The target is a DUF86 domain-containing protein from Pseudomonadota: MIQTRLPDYLDHMRQAATDACDFVDGLSKEDFVGDKRTQQAVVMSLIIIGEAATKVMDQHGDFAQSHPDIPWRAMRGMRNRIAHGYFDINLDVVWDTIQIALPDLLKHLKAL

The starting binder is a nanobody, numbered sequentially along its chain: EVQLVESGGGLVQAGGSLRLSCVASGISISVLLMAWYRQPPGNERDWVATIYRDTIKYADSVKGRFTVSRDNAKNTLYLQMNSLEPEDTATYYCWDIWDDIWGQGTLVTVSS

Co-folded model of the target and the binder:
Amino acid sequence: MIQTRLPDYLDHMRQAATDACDFVDGLSKEDFVGDKRTQQAVVMSLIIIGEAATKVMDQHGDFAQSHPDIPWRAMRGMRNRIAHGYFDINLDVVWDTIQIALPDLLKHLKAL
Amino acid sequence: EVQLVESGGGLVQAGGSLRLSCVASGISISVLLMAWYRQPPGNERDWVATIYRDTIKYADSVKGRFTVSRDNAKNTLYLQMNSLEPEDTATYYCWDIWDDIWGQGTLVTVSS
């Protein structure tokens, strides 16, 4: 029987990053700021990424340490920040995360 | 413990230059979404620039005058400020956005 969930956590991160990028594809920042449904969808994707990263750090710490080009700790921090500040979500931070960071994160996750 | 420490602030005449440093400890800046902000006396913090890996965004007010760079070996983020004007007077902060960690700031004063 499988004794590790590492491949599952990595797949969850890849899928959530792909989804978030897809949800905003073709949108301007002004479109995103006015689209509450898309905002909530990408926020959920970021939470999934952070939860999976937390599982990798907690259950597969050696793997996380051997791949320092992936921001494991910062993704947990991102998830915690979103969960704590639910009613005061900073849309500029969310937008920049998706536009600037997620494509690169996905590239690194796929190379694993 | 993650810490950010800014330095390099000081008094400079209009038209001059300064380079600010933000030294990080406890985390590698190479995989962080980081920003420079500034707080003019008696005012709110204003965004200056955001960096993730090789991608950098600048506020319109500083574009062409300020340059962000990073030295991963020294775990240091830099802000090169050229053609300084009195309105650039502020306390400058670096910010680890996902971890929500700020430095203590470094004061820049630009005199006429």

The target's site is mostly helical, with nonpolar Ala74, Met78, Val93, Ile100 and Ala101 among charged Arg73, Arg81, Asp96 and Asp104, beside a loop carrying Asp69 and Pro71. The binder meets that loop with Val31 in CDR1. In CDR2, Tyr52 and Arg53 engage the target's Asp104, and Lys57 pairs with its Asp96. In CDR3, Trp98 lies against the target's Pro71, Ala74, Met78, Thr97 and Ala101.

All structures here are computed, and each mutation's effect is inferred from the modelled interface rather than measured.

## Round 1: Y52R

The predicted binding call for Y52R is a large loss. The binder's Tyr52 covers the target's Ile100 and Ala101 and hydrogen-bonds to its Asp104. With arginine, no reliable pose emerges, perhaps because a flexible, charged chain cannot replace a ring on this nonpolar patch.

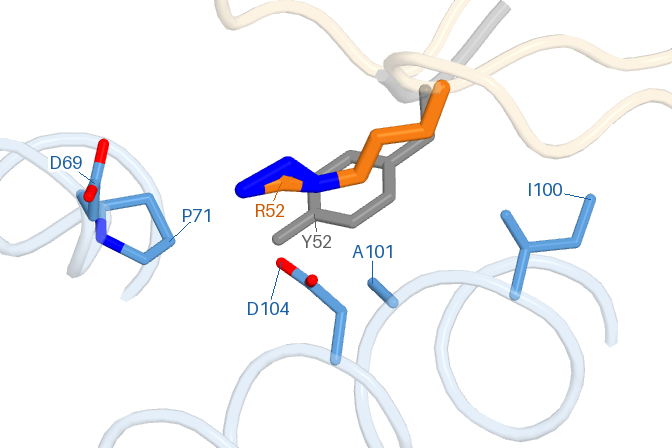
Y52R near the target's Ile100, Ala101 and Asp104, with the old side chain gray, the new one orange and target residues blue. Each close-up shows one of several predicted models, with close polar atoms joined by dashes; the text goes by what most predictions agree on, which may be fewer bonds.

## Round 2: L33M

Introducing L33M is predicted to raise binding. In CDR1, Leu33 only grazes the target's Thr97, whereas Met33 rests against its Asp96, Thr97 and Ile100. The longer, unbranched chain may reach the helix more easily. This design becomes the running best.

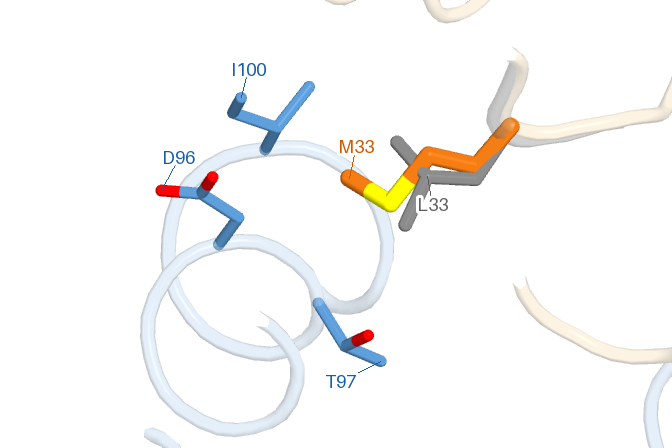
L33M beside the target's Asp96, Thr97 and Ile100.

## Round 3: M33L and I97Y

M33L and I97Y, applied together, yield a looser binder in the model. Leucine gives up contact with the target's Ile100. In CDR3, Tyr97 merely keeps isoleucine's contact with the target's Val93 and backbone hydrogen bond to its Arg81. This round cannot separate their effects.

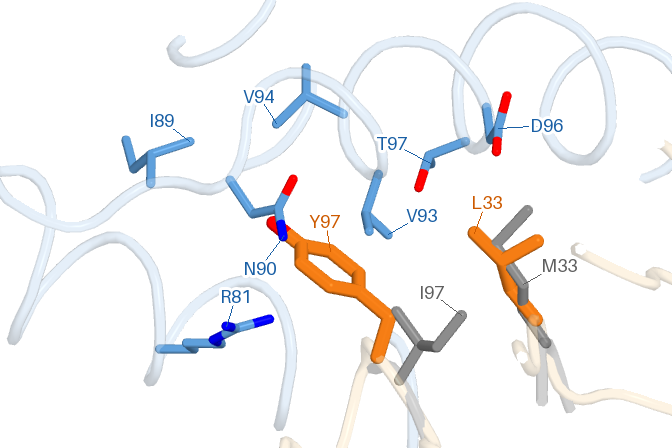
M33L and I97Y among the target's Arg81, Val93, Asp96 and Thr97.

## Round 4: I97Y

I97Y alone weakens predicted affinity. The position keeps its target partners, Arg81 and Val93, and the binder's Asp100 even gains a salt bridge to Arg81. The contacts do not explain the decline.

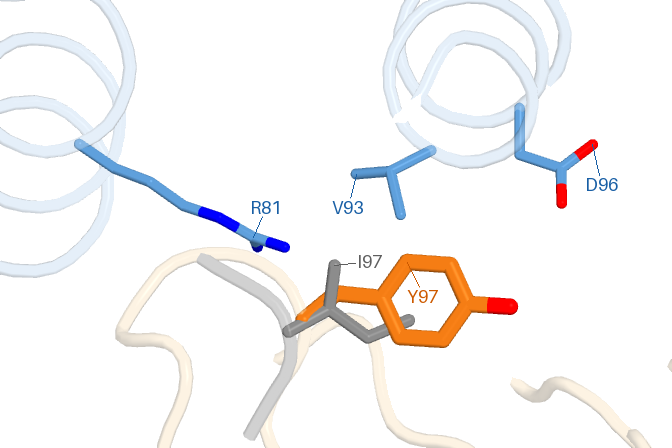
I97Y near the target's Arg81, Val93 and Asp96.

## Round 5: V31K

Modelled binding after V31K deteriorates sharply. Valine sits against the target's Asp69 and Pro71; lysine trades this for a hydrogen bond to the backbone of its Pro68. The binder's Tyr52 and Arg53 also loosen their hold on the target's Asp104. A compact nonpolar residue seems to seat this loop better.

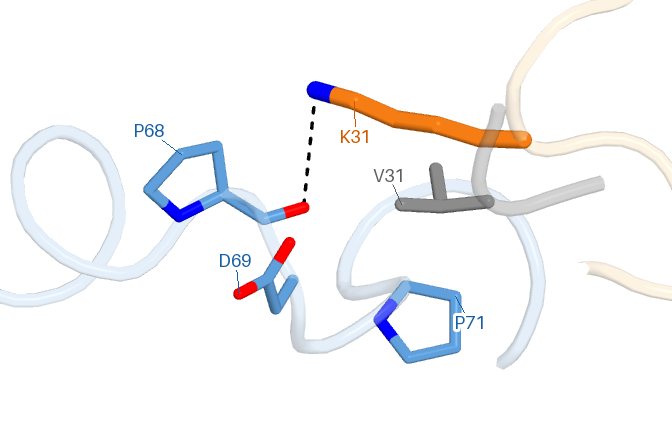
V31K at the target's Pro68, Asp69 and Pro71.

## Round 6: Y52W

For Y52W, the predicted call is a loss. Tryptophan retains tyrosine's contacts, including the hydrogen bond to the target's Asp104, and also reaches its Pro71. The binder's Val31 loses that proline, however, suggesting that the larger ring crowds its neighbour.

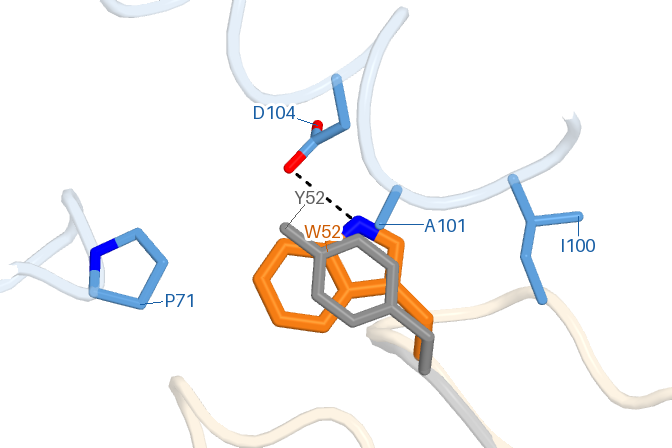
Y52W against the target's Pro71, Ile100, Ala101 and Asp104.

## Round 7: L32Q and M33L

Introducing L32Q and M33L is expected to leave binding about the same. The binder's residue 32 only skims the target's Ala74 either way. Leu33 loses the target's Thr97 but keeps its Asp96 and Ile100, while other contacts come and go. Methionine's advantage may therefore depend on context. The running best stays.

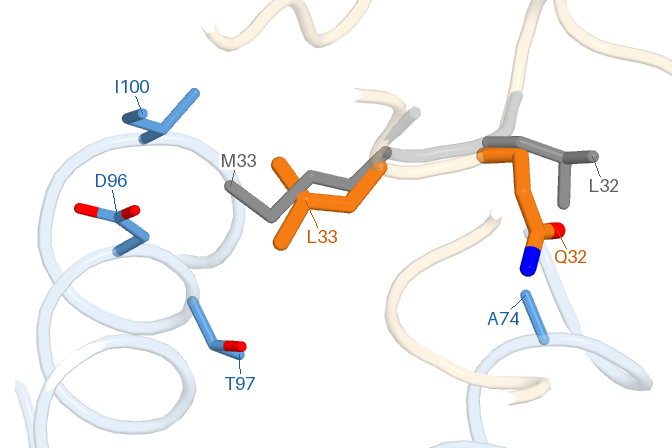
L32Q and M33L near the target's Ala74, Asp96, Thr97 and Ile100.

## Round 8: M33R and Y52L

M33R with Y52L yields a much looser predicted binder. Arg33 forms a salt bridge with the target's Asp96 and hydrogen-bonds to its Thr97, but leaves its Ile100. Leu52 keeps tyrosine's packing but cannot hydrogen-bond to the target's Asp104. The pose shifts, pulling the binder's Val31 off the target loop. Either mutation could be responsible.

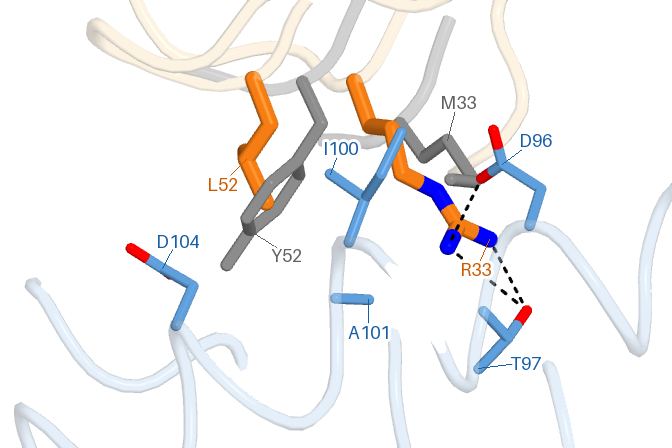
M33R and Y52L along the target's Asp96, Thr97, Ile100 and Asp104.

## Round 9: L32Q

L32Q alone leaves predicted affinity essentially as is. Glutamine, like leucine, hardly meets the target's Ala74, which probably explains why a polar replacement is tolerated. It is not carried forward.

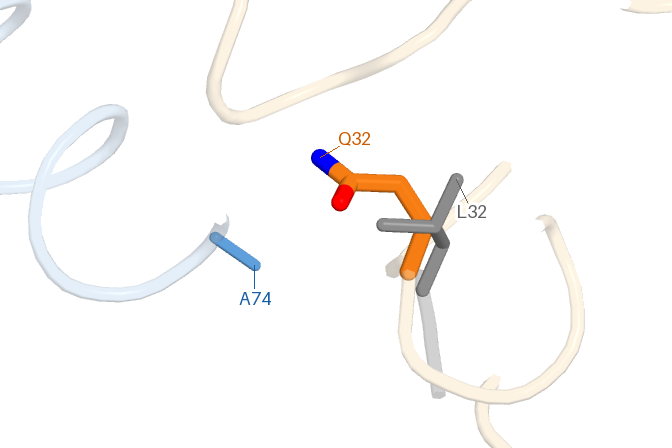
L32Q beside the target's Ala74.

## Round 10: I97Y and W98E

Computed binding after I97Y and W98E deteriorates greatly, with no dependable pose. The binder loses Trp98's broad packing and hydrogen bond to the target's Thr97. Glutamate would put a charge on largely nonpolar surface, a likely cost, though I97Y is unfavourable by itself.

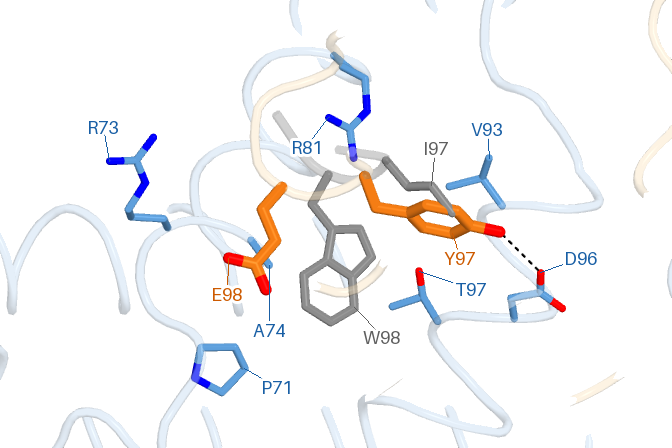
I97Y and W98E near the target's Pro71, Ala74, Val93 and Thr97.

## Round 11: Y52R and K57E

The predicted call for Y52R with K57E is a heavy loss, and the model finds no convincing pose. Replacing Lys57, which pairs with the target's Asp96, could bring two negative charges together. But Y52R alone already unsettles the complex, so K57E's contribution is unknown.

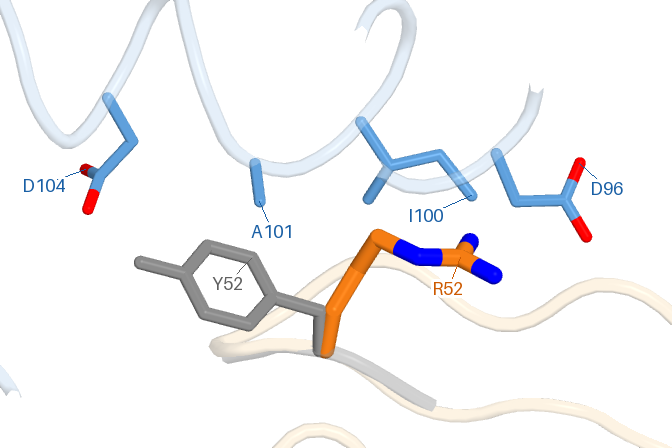
Y52R laid onto the earlier design's pose, near the target's Ile100, Ala101 and Asp104.

## Round 12: T50Y and I97M

Introducing T50Y and I97M is predicted to lower binding substantially. In CDR2, Thr50 only brushes the target's Asp96; tyrosine hydrogen-bonds to it, possibly displacing the binder's Lys57, whose salt bridge disappears. Met97 keeps the target's Val93 but loses the backbone bond to its Arg81. The binder's Trp98 also loses its backbone bond to the target's Met78. Neither mutation is tested alone.

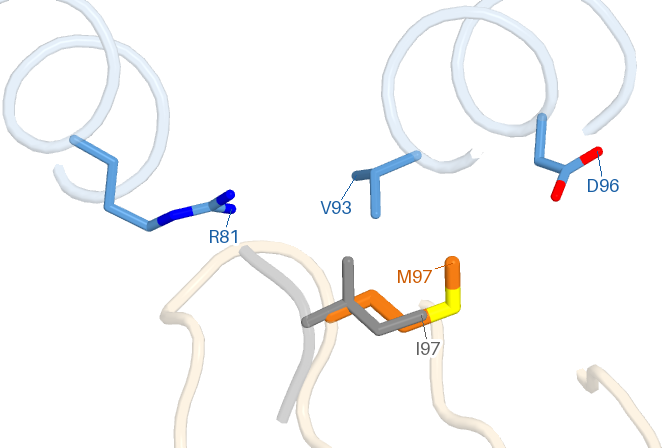
I97M near the target's Arg81, Val93 and Asp96.

## Round 13: T50P

T50P, applied to this binder, yields looser predicted binding. Proline trades a faint touch on the target's Asp96 for contact with its Ile100, while the binder's Tyr52 loses its hydrogen bond to the target's Asp104. Proline's constrained backbone may distort CDR2.

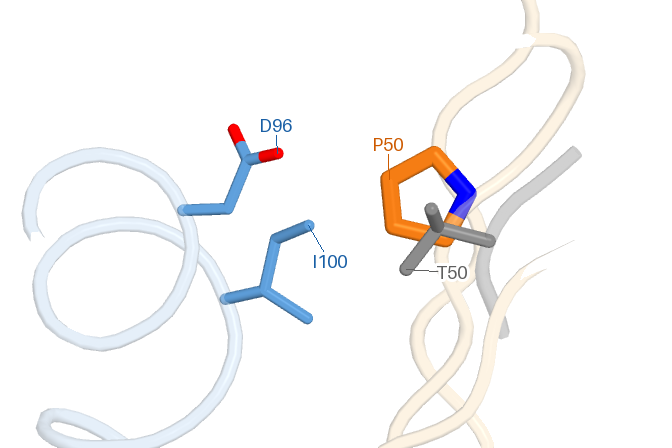
T50P beside the target's Asp96 and Ile100.

## Round 14: D99Y

D99Y weakens modelled affinity. In CDR3, aspartate makes little contact, whereas tyrosine lies against the target's Arg73 and Ala74 and hydrogen-bonds to Arg73's backbone. Yet the binder's Trp95 leaves the target's Arg81, and Trp98 loses its backbone bond to the target's Met78. The ring seems to gain contacts at its neighbours' expense.

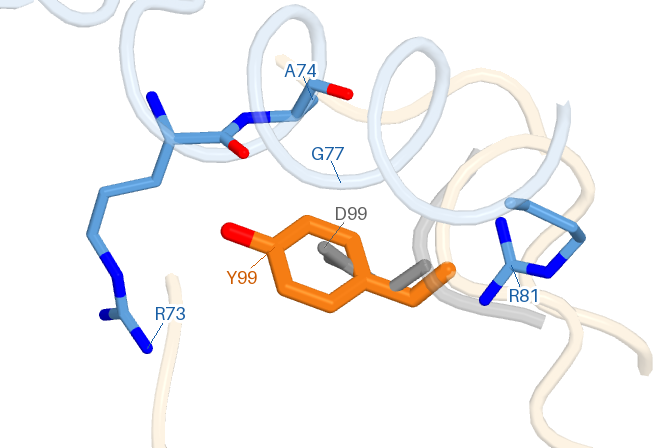
D99Y near the target's Arg73, Ala74 and Gly77.

## Round 15: Y52K

Predicted binding after Y52K falls steeply, leaving no trustworthy pose. Lysine could in principle pair with the target's Asp104, but like arginine it probably substitutes poorly for a ring over the target's Ile100 and Ala101.

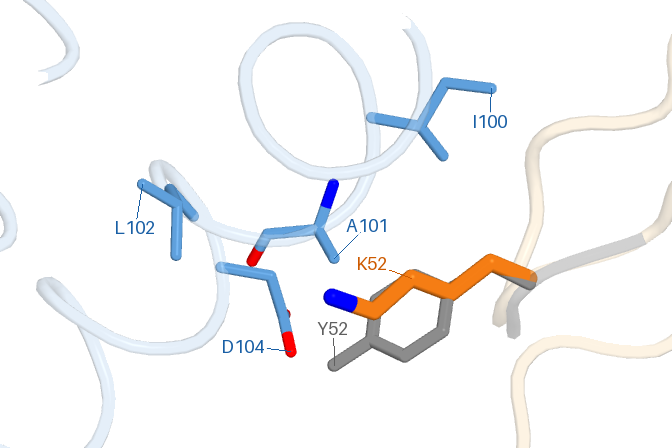
Y52K laid onto the earlier design's pose, near the target's Ile100, Ala101 and Asp104.

## Round 16: V31S and R53Q

The computed call for V31S with R53Q is a large loss. Serine largely gives up valine's contact with the target loop. Gln53 keeps arginine's hydrogen bond to the backbone of the target's Asp69 but, being neutral, loses the salt bridge to its Asp104. The binder's Tyr52 also stops hydrogen-bonding there. Both mutations plausibly contribute.

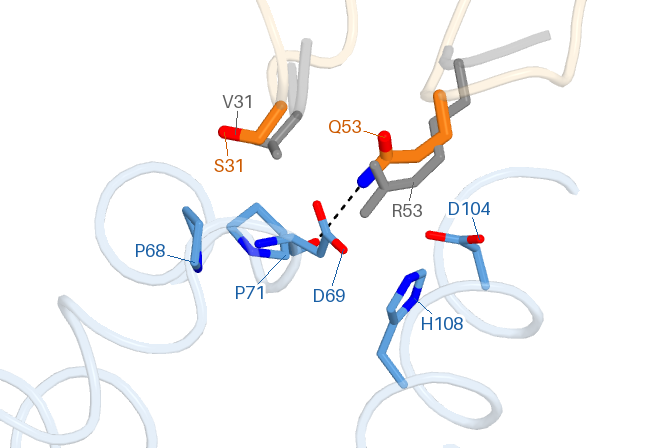
V31S and R53Q near the target's Asp69, Pro71 and Asp104.

## Round 17: S30R and D100G

Introducing S30R and D100G is expected to raise binding. In CDR1, Ser30 has no lasting target contact, while arginine reaches the target's Asp69 to form a salt bridge. In CDR3, Gly100 mostly relinquishes aspartate's contact with the target's Arg81, as does the binder's Trp95. The new charge pair is a plausible cause, but neither mutation is isolated. Both enter the running best.

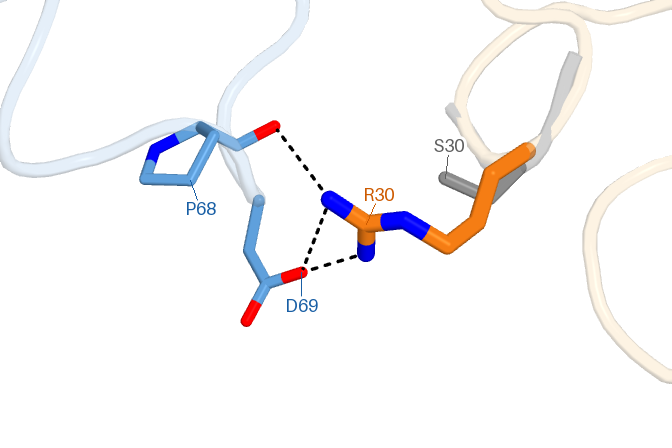
S30R beside the target's Pro68 and Asp69.

## Round 18: M33L and I97Y

M33L and I97Y, applied to the new running best, yield a looser predicted binder. Leu33 loses the target's Thr97. Tyr97 keeps the target's Val93 and adds packing and a hydrogen bond with its Asp96, but these do not bring a net benefit.

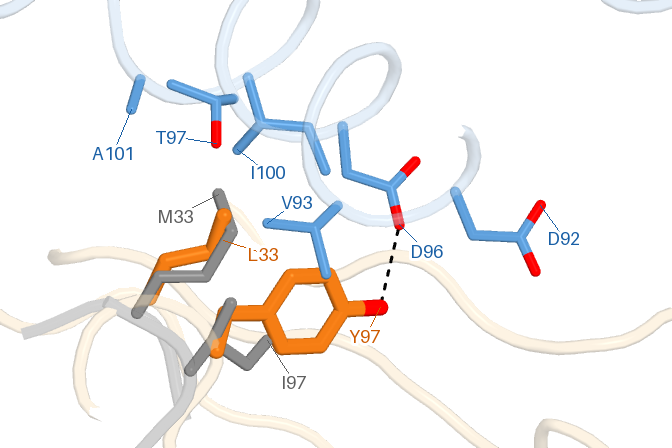
M33L and I97Y near the target's Val93, Asp96, Thr97 and Ile100.

## The final design

The best design overall carries S30R, L33M and D100G: EVQLVESGGGLVQAGGSLRLSCVASGISIRVLMMAWYRQPPGNERDWVATIYRDTIKYADSVKGRFTVSRDNAKNTLYLQMNSLEPEDTATYYCWDIWDGIWGQGTLVTVSS

It is predicted to bind far better than the start, with moderate confidence in the modelled interface.

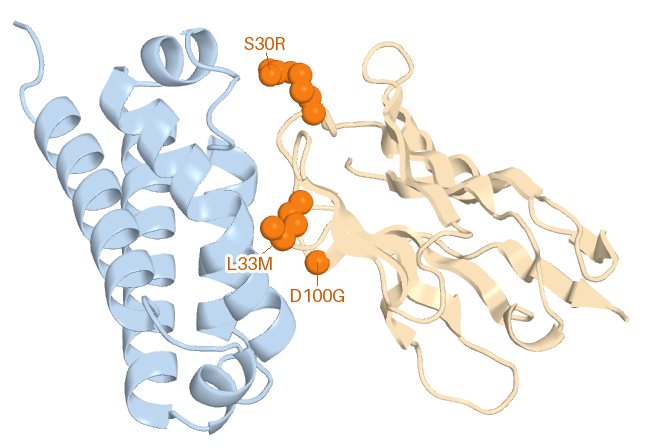
The final complex, with the target pale blue, the binder pale orange and side chains that differ from the start as orange spheres.

## What this target wants

The predictions favour two aromatic anchors on the binder: Tyr52, covering the target's Ile100 and Ala101 while hydrogen-bonding to its Asp104, and Trp98, spanning its Pro71, Ala74, Met78 and Thr97. They also favour nonpolar support from Val31 on the target loop, Met33 on the helix and Ile97 against the target's Val93.

Around this core, the best model pairs the binder's Arg30, Arg53 and Lys57 with the target's Asp69, Asp104 and Asp96 respectively, and the binder's Asp99 with the target's Arg73. No round tests any of the three basic residues alone. Binder position 32 tolerates glutamine, and position 100 can be glycine, at least alongside Arg30.

On the binder, the predictions argue against positive charge at 31 or 52, tryptophan at 52, proline at 50 and tyrosine at 97 or 99. Added contacts are no guarantee of better predicted binding, especially when they disturb those already in place.